# Nanobody substitutions at the surface of a 2Fe-2S ferredoxin

The target was a 2Fe-2S ferredoxin from Alteromonadaceae, a member of a family of small iron-sulfur electron carriers.

Target sequence: MTIIKYVDAENNVTEVEAETGESIMSLAVNNMVDGIVGECGGAQACATCHCYLDNKYAKHFSEMSEMEEAMLESAPQRTETSRLSCQLMLKDDTPDIEVSLPSSQY

The site comprised the helical target residues Val29, Asn30 and Asn31, the strand residue Asn12, and the loop residues Glu10, Glu19, Met32, Asp34, Ile36, Val37, Glu39 and Tyr106. The binder was a 117-residue nanobody, numbered sequentially rather than by an antibody convention.

Starting design: QVQLQESGGGLVEAGGSLRLSCLGSGLVSTLYMMGWFRQAPGKEREFVASIRIADGSTNYADSVKGRFTISRDNAKNTVYLQMSSLKPEDTAVYYCAGARIGERKVWGQGTQVTVSS

Backbone model:
Amino acid sequence: MTIIKYVDAENNVTEVEAETGESIMSLAVNNMVDGIVGECGGAQACATCHCYLDNKYAKHFSEMSEMEEAMLESAPQRTETSRLSCQLMLKDDTPDIEVSLPSSQY
Amino acid sequence: QVQLQESGGGLVEAGGSLRLSCLGSGLVSTLYMMGWFRQAPGKEREFVASIRIADGSTNYADSVKGRFTISRDNAKNTVYLQMSSLKPEDTAVYYCAGARIGERKVWGQGTQVTVSS
């Protein structure tokens, strides 16, 4: 069973069993993980599902779209590894993934 | 502010049933999800079940699927956890939690569930 690890800014780890067809965002919200909000429900109209995805995991997900990149410009703690977690879709062959969370989504 | 108060815990024999209640008060309109976590002695607090306030959709930990049911009464701001086919492994303090936008979860004080063999 694939495990998704959410590491917050204080290095607390929350592990959640992955479900195929869920995004990293929806999995977190459904399991009440702090630090991911997703106010727009994944419509790419907000940046409150902001997370950091290490480059070693990038090949398992689709590339950042122009819409995702534009929304990330409004994310307060954007870095080179920033992604919108609603765009990170889990598949049957996804390995264990670790994402880090910013200290604030605002 | 939001306050959560659990009730309904107790001692039950294996195979038995209990219903936990979580009453929300205060600024409950700020909650978009409510749910249950549990903490057994010497273990970390773990997710049990959640329910989305807007549409009533539910999620469960694999260890309780088919045995526990979360539900809610919107008129009373109350969430329930119906537990059946209880096992000694279900022994824990059960905590109600509420998720708020942009803030950490709010927690109740917990209610003890003890399942004897």

Every structure and binding outcome described here was computed, and none was measured. Each variant was made from, and compared with, the best design so far, termed the incumbent.

## CDR1 and CDR3 at the site

The first variant changed binder Tyr32 to Phe in CDR1, where the tyrosine grazed target Val29 and Ile36. Taken on its own, the substitution appeared about neutral for predicted binding, and the starting design was retained. Phe32 kept only a faint contact with Val29, suggesting that the hydroxyl contributed little in this setting.

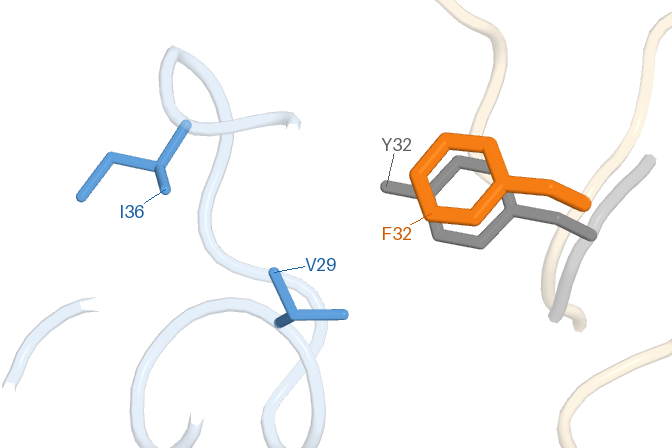
Binder Tyr32 to Phe is shown near target Val29 and Ile36, with the old side chain gray, the new one orange and target residues blue. These views use one predicted model apiece and draw its polar contacts as dashes; the description keeps to bonds found in a majority of the models.

Ala97 to Met and Arg104 to His were combined in CDR3. Ala97 lay at the fringe of target Met32, while Arg104 formed salt bridges with target Glu10 and Asp34. The variant showed much poorer predicted binding and could not be placed reliably on the target. Added bulk at 97 or lost charge at 104 could have been responsible.

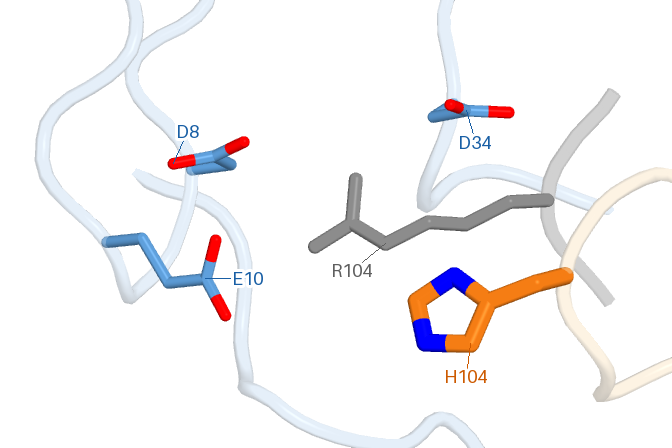
Binder Arg104 to His is shown with target Asp8, Glu10 and Asp34.

Binder Lys105 was changed to Tyr. The lysine lay against target Met32 and Asp34, hydrogen-bonded to the Met32 backbone, and held Asp34 through a salt bridge and its own backbone. Against the incumbent, predicted binding was far weaker, with no dependable pose. A rigid, neutral ring probably could not replace a flexible chain that supplied both packing and charge.

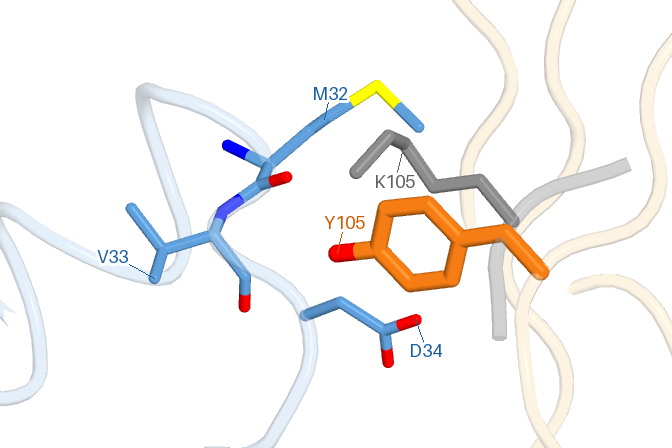
Binder Lys105 to Tyr is shown with target Met32, Val33 and Asp34.

The next variant carried Ala99 to Ser and Ile101 to Lys in CDR3. Ala99 brushed target Met32, and Ile101 rested on target Val37. Per the model, the pair probably raised affinity greatly, and the variant became the incumbent. Ser99 remained marginal to Met32, whereas Lys101 kept the Val37 contact and reached target Glu39 to form a salt bridge. Lysine plausibly suited a hydrophobic patch bordered by an acid, although neither substitution was tested alone.

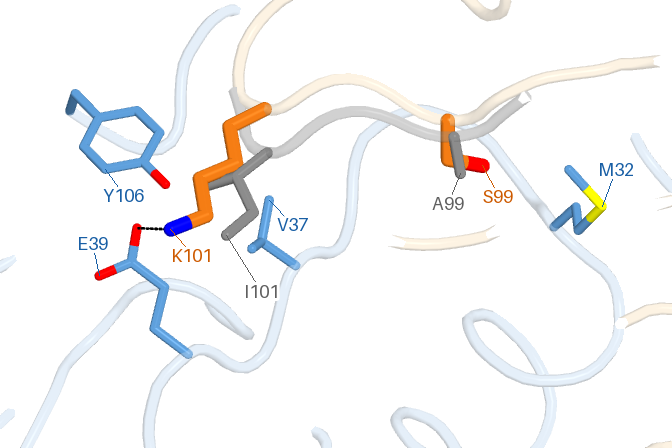
Binder Ile101 to Lys and Ala99 to Ser are shown with target Met32, Val37, Glu39 and Tyr106.

## The surroundings of target Met32

Binder Met33, which packed against target Val29 and Met32, was changed to Leu. In the model, this appeared to impair binding. Leu33 touched the same residues, binder Lys101 gained contact with target Tyr106, and binder Asp62 no longer lay near the like charge of target Glu17. These changes did not explain the decline, though unbranched methionine may have fitted the surface better.

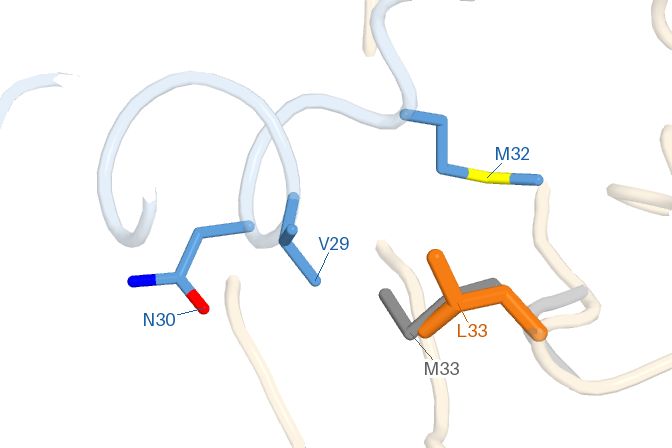
Binder Met33 to Leu is shown with target Val29, Asn30 and Met32.

Gly35 to Arg and Gly98 to Arg replaced binder glycines in CDR1 and CDR3 that each only skirted target Met32. Taken together, they appeared to disfavor predicted binding strongly, and no credible complex emerged. Either long, charged side chain might have crowded the space around the methionine.

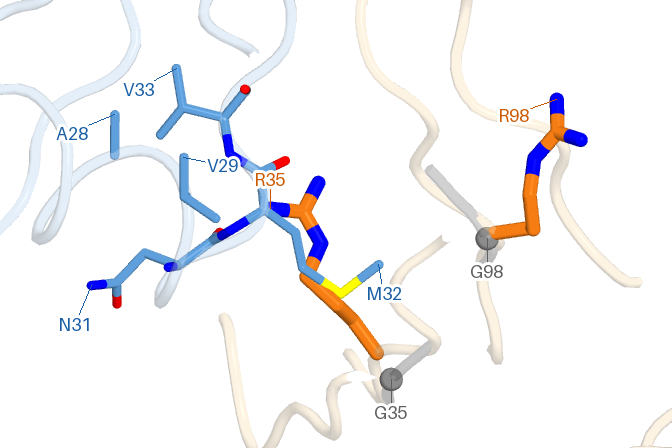
Binder Gly35 to Arg and Gly98 to Arg are shown laid onto the earlier design's pose, near target Val29, Asn31 and Met32.

Binder Ser99, also in slight contact with target Met32, was changed to Val. The variant showed much poorer predicted binding, and its placement was uncertain. Because alanine and serine had both been accommodated, the branched valine may have been too bulky or may have distorted CDR3.

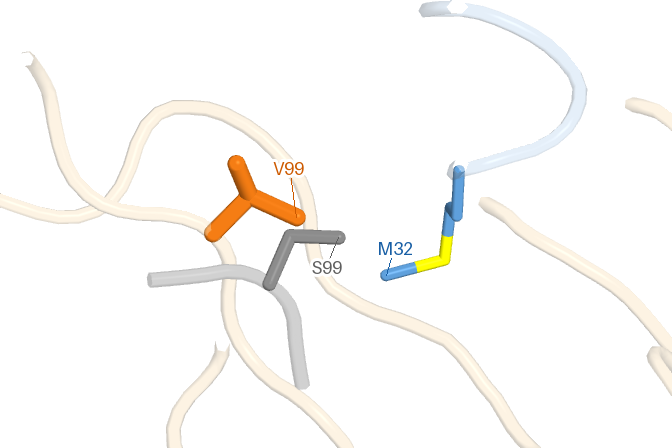
Binder Ser99 to Val is shown with target Met32.

Tyr32 to Phe was then paired with Gly98 to Phe. In this incumbent, Tyr32 lightly touched target Ile36 and Val37, and Gly98 bordered target Met32. Relative to the incumbent, modeled binding was far weaker, without a trustworthy pose. The ring at 98 was the likelier cause, since Phe32 alone had been tolerated in the starting design.

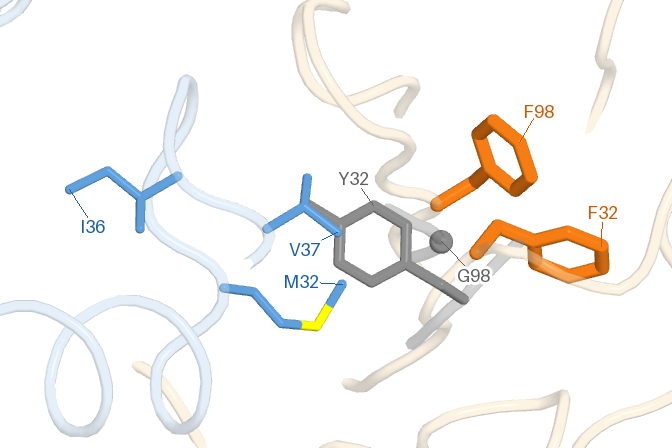
Binder Tyr32 to Phe and Gly98 to Phe are shown with target Met32, Ile36 and Val37.

Arg52 to Lys and Lys105 to Arg exchanged basic residues in CDR2 and CDR3. Arg52 hydrogen-bonded to target Asn30, and Lys105 engaged target Met32 and Asp34. Per the model, the exchange probably lowered affinity sharply, and no convincing pose was found. Charge was conserved, so side-chain shape or hydrogen-bond geometry apparently mattered at one or both positions.

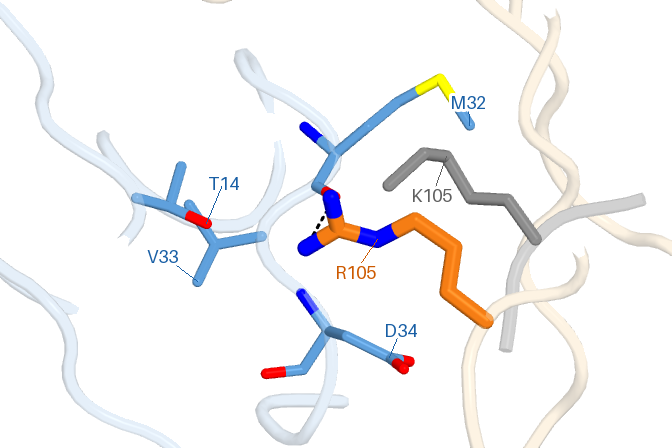
Binder Lys105 to Arg is shown with target Thr14, Met32, Val33 and Asp34.

Tyr32 to Val and Gly35 to Val altered CDR1, where Tyr32 grazed target Ile36 and Val37, and Gly35 grazed target Met32. The modeled pair appeared to impair binding severely, leaving the complex ill defined. The loss of the ring could not be separated from the added bulk at 35.

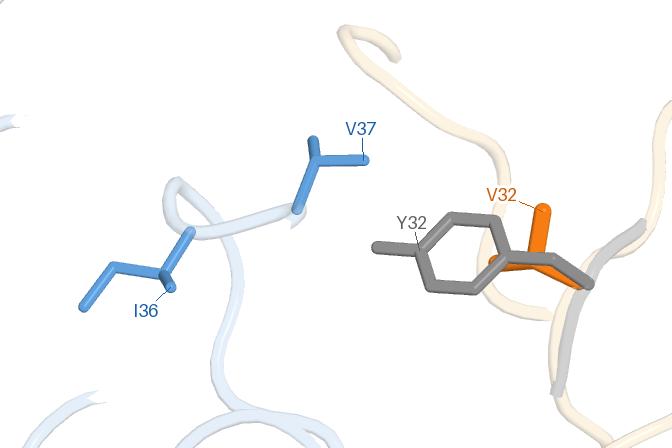
Binder Tyr32 to Val is shown laid onto the earlier design's pose, with target Ile36 and Val37.

The binder glycines bordering target Met32 were next changed by Gly35 to Leu and Gly98 to Glu. Together, these appeared to disfavor predicted binding heavily, and the nanobody had no reliable placement. Crowding was again plausible, and a glutamate may also have been ill suited to an acidic target.

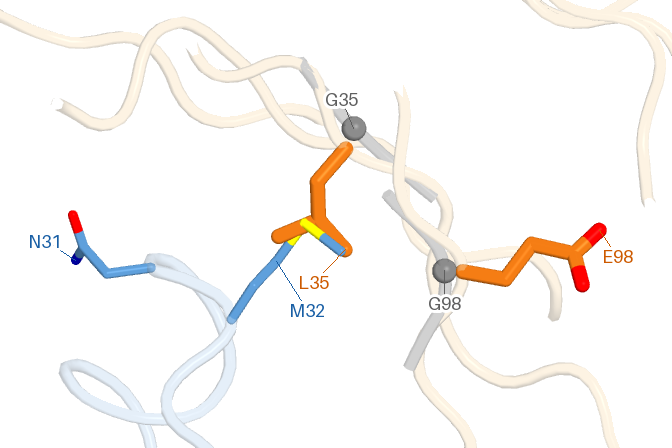
Binder Gly35 to Leu and Gly98 to Glu are shown laid onto the earlier design's pose, with target Asn31 and Met32.

## The CDR3 tip, CDR2 and CDR1

Binder Gly102, which just reached target Tyr106, was changed to Arg. The variant showed better predicted binding and became the incumbent. Arg102 packed against Tyr106, and binder Lys105 regained packing against target Asp34. This position evidently had room for a side chain, and arginine's flat, charged end is generally well matched to an aromatic ring.

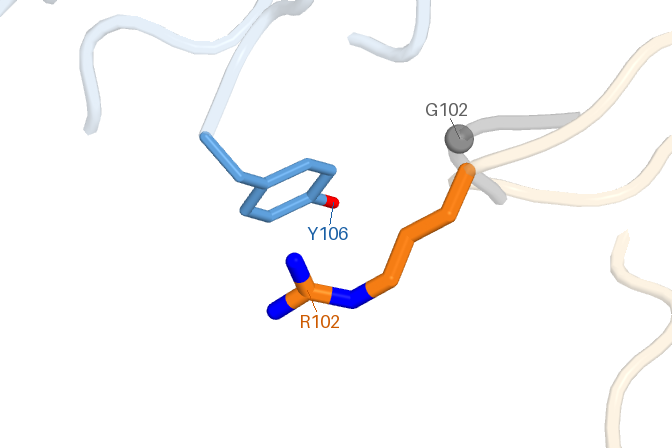
Binder Gly102 to Arg is shown with target Tyr106.

Binder Arg52, by then only in slight contact with target Val29 and Asn30, was changed to Leu. Against the incumbent, predicted binding was far weaker. Leu52 made no persistent target contact. Binder Asn59 gained a hydrogen bond to the target Asn30 backbone, but binder Tyr32 lost one to the target Ile36 backbone, and binder Lys101 lost its packing on target Val37. Arg52 may therefore have helped position the loops despite its own sparse contacts.

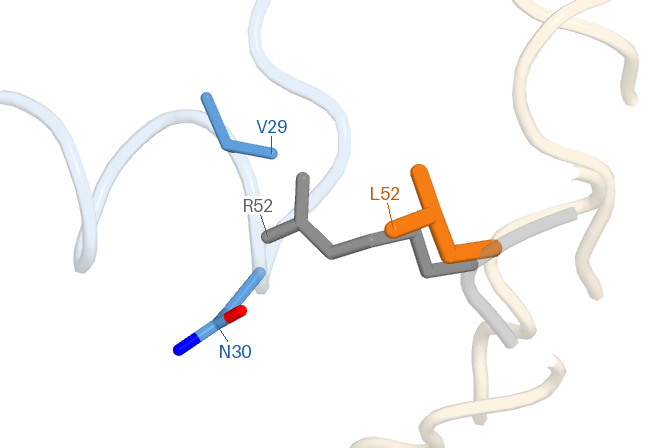
Binder Arg52 to Leu is shown with target Val29 and Asn30.

Lys101 to Phe was combined with Arg102 to Phe. Lys101 lay across target Val37, Glu39 and Tyr106 and was salt-bridged to Glu39, while Arg102 rested on Tyr106. Per the model, the pair probably reduced affinity substantially. Phe101 retained only Val37, and Phe102 still packed against Tyr106. Hydrophobic contact apparently did not compensate for the lost salt bridge and positive charges.

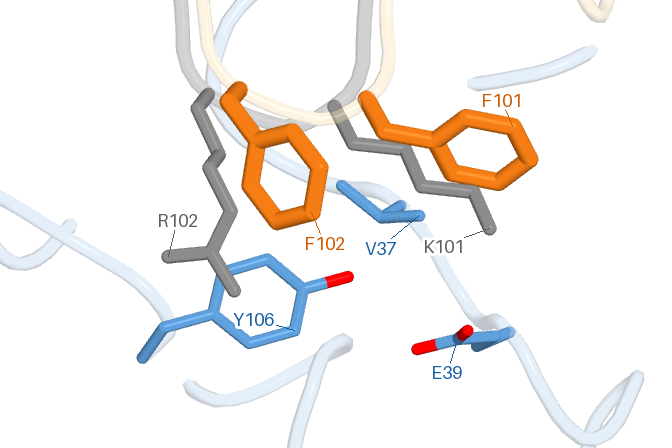
Binder Lys101 to Phe and Arg102 to Phe are shown with target Val37, Glu39 and Tyr106.

Tyr32 to Phe was next combined with Asn59 to His in CDR2. Tyr32 now packed against target Val37 and hydrogen-bonded to the target Ile36 backbone, while Asn59 lay against target Asn30. The modeled pair appeared to enhance binding, and both substitutions were carried forward. Phe32 kept the Val37 packing without the hydrogen bond, and His59 kept Asn30 while adding a hydrogen bond to target Glu19. That new bond was a plausible source of the gain, but His59 was not tested alone.

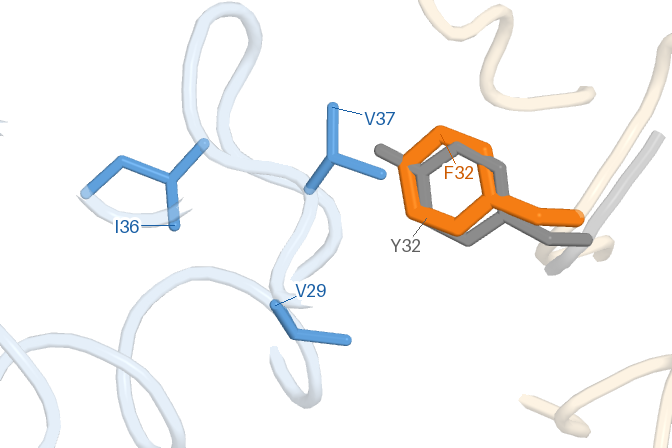
Binder Tyr32 to Phe is shown with target Val29, Ile36 and Val37.

Binder Gly35, still at the margin of target Met32, was changed to Lys. Taken on its own, this appeared to disfavor predicted binding strongly, and no reliable pose remained. Arginine, valine and leucine here had accompanied similar losses in paired variants, consistent with a position that had little room for any side chain.

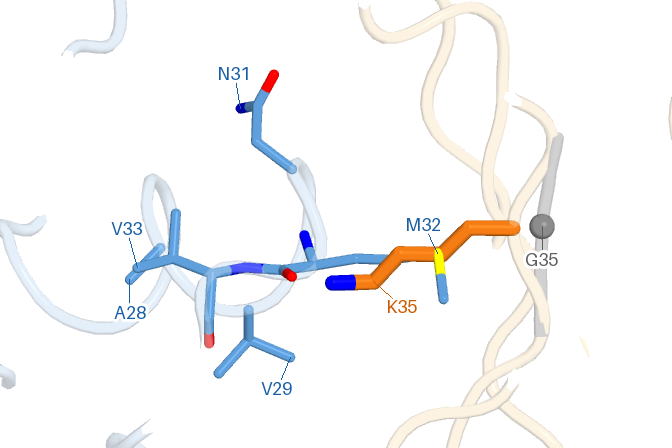
Binder Gly35 to Lys is shown laid onto the earlier design's pose, near target Val29, Asn31 and Met32.

## The acidic residues around the site

Arg104 to His was tested singly. The binder arginine formed a salt bridge with target Glu10 and packed against target Asp34. The variant showed essentially unchanged predicted binding and was not adopted. His104 lost the salt bridge and only brushed Asp34, suggesting that this ion pair added little. It also pointed to Ala97 to Met as the likelier cause of the earlier paired loss, although the backgrounds differed.

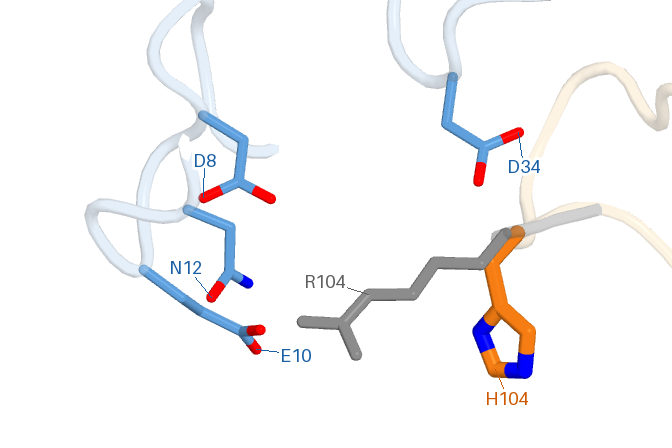
Binder Arg104 to His is shown with target Asp8, Glu10, Asn12 and Asp34.

His59 to Asn and Lys101 to Ile restored two starting residues. His59 contacted target Asn30 and hydrogen-bonded to target Glu19, while Lys101 spanned target Val37, Glu39 and Tyr106. Compared with the incumbent, predicted binding was far weaker. Asn59 kept Asn30 and Ile101 kept Val37 and Tyr106, but the links to both glutamates disappeared, as did the packing of binder Phe32 on Val37. These losses probably outweighed a new contact from binder Met33 to Asn30 and a salt bridge from binder Arg104 to target Asp8.

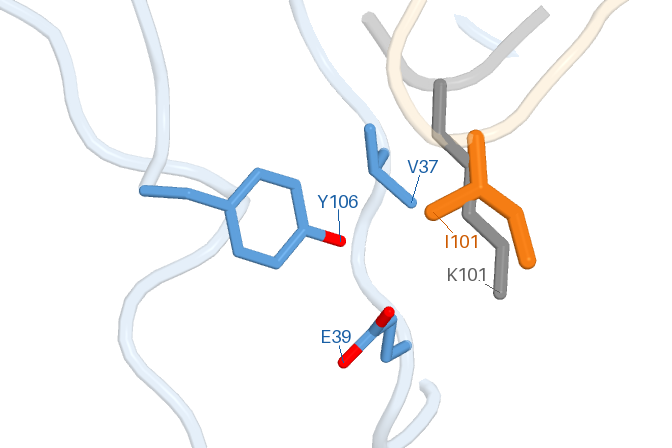
Binder Lys101 to Ile is shown with target Val37, Glu39 and Tyr106.

Phe32 to Trp was paired with Lys105 to Arg. Phe32 rested on target Val37, and Lys105 made its packing and polar contacts with target Met32 and Asp34. Per the model, the pair probably lowered affinity. Trp32 added contact with target Val29. Arg105 preserved the hydrogen bonds but lost the Met32 packing and the Asp34 salt bridge, and binder Arg104 no longer packed against Asp34. A poorer fit of arginine at 105 was plausible, though an effect of the tryptophan could not be excluded.

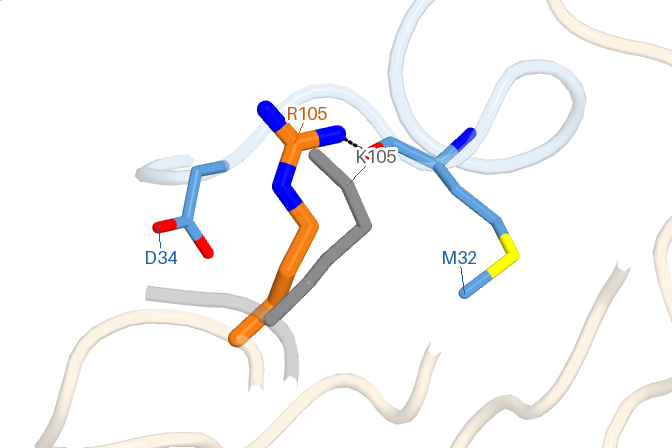
Binder Lys105 to Arg is shown with target Met32 and Asp34.

## The complex and the target's preferences

The best design overall carried Tyr32 to Phe, Asn59 to His, Ala99 to Ser, Ile101 to Lys and Gly102 to Arg. Its interface was modeled with confidence, and its predicted binding was far better than that of the starting design.

Final design: QVQLQESGGGLVEAGGSLRLSCLGSGLVSTLFMMGWFRQAPGKEREFVASIRIADGSTHYADSVKGRFTISRDNAKNTVYLQMSSLKPEDTAVYYCAGSRKRERKVWGQGTQVTVSS

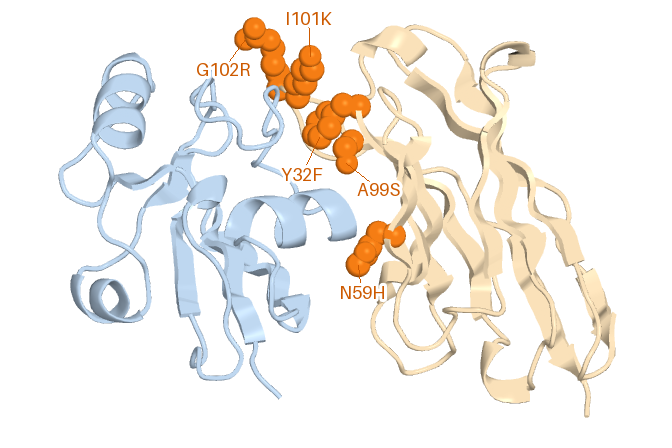
The whole final complex is shown with the target pale blue, the binder pale orange and the side chains that differ from the start as orange spheres.

The predictions favored a close fit around target Met32, provided by binder Met33, Ser50, Lys105 and the framework residues Phe37 and Phe47. Ser50 also hydrogen-bonded to the target Asn30 backbone, although it and the two framework residues were never varied. Beside this center, the favored designs kept small binder residues: glycine at 35 and 98, alanine at 97, and serine or alanine at 99. Only at 35 and 99 was the cost of enlargement isolated.

Farther out, the predictions favored side chains that combined packing with polar or charged contact: binder Lys105 at target Asp34, Lys101 across Val37 and Glu39, Arg102 against Tyr106, and His59 between Asn30 and Glu19. Phenylalanine or tyrosine at binder position 32 suited target Val37, and position 104 tolerated histidine in place of arginine. The predictions argued against adding bulk near target Met32, against leucine in place of binder Met33 or Arg52, against replacing Lys105 with tyrosine or probably even arginine, and against trading the positive charges at 101 and 102 for hydrophobic side chains.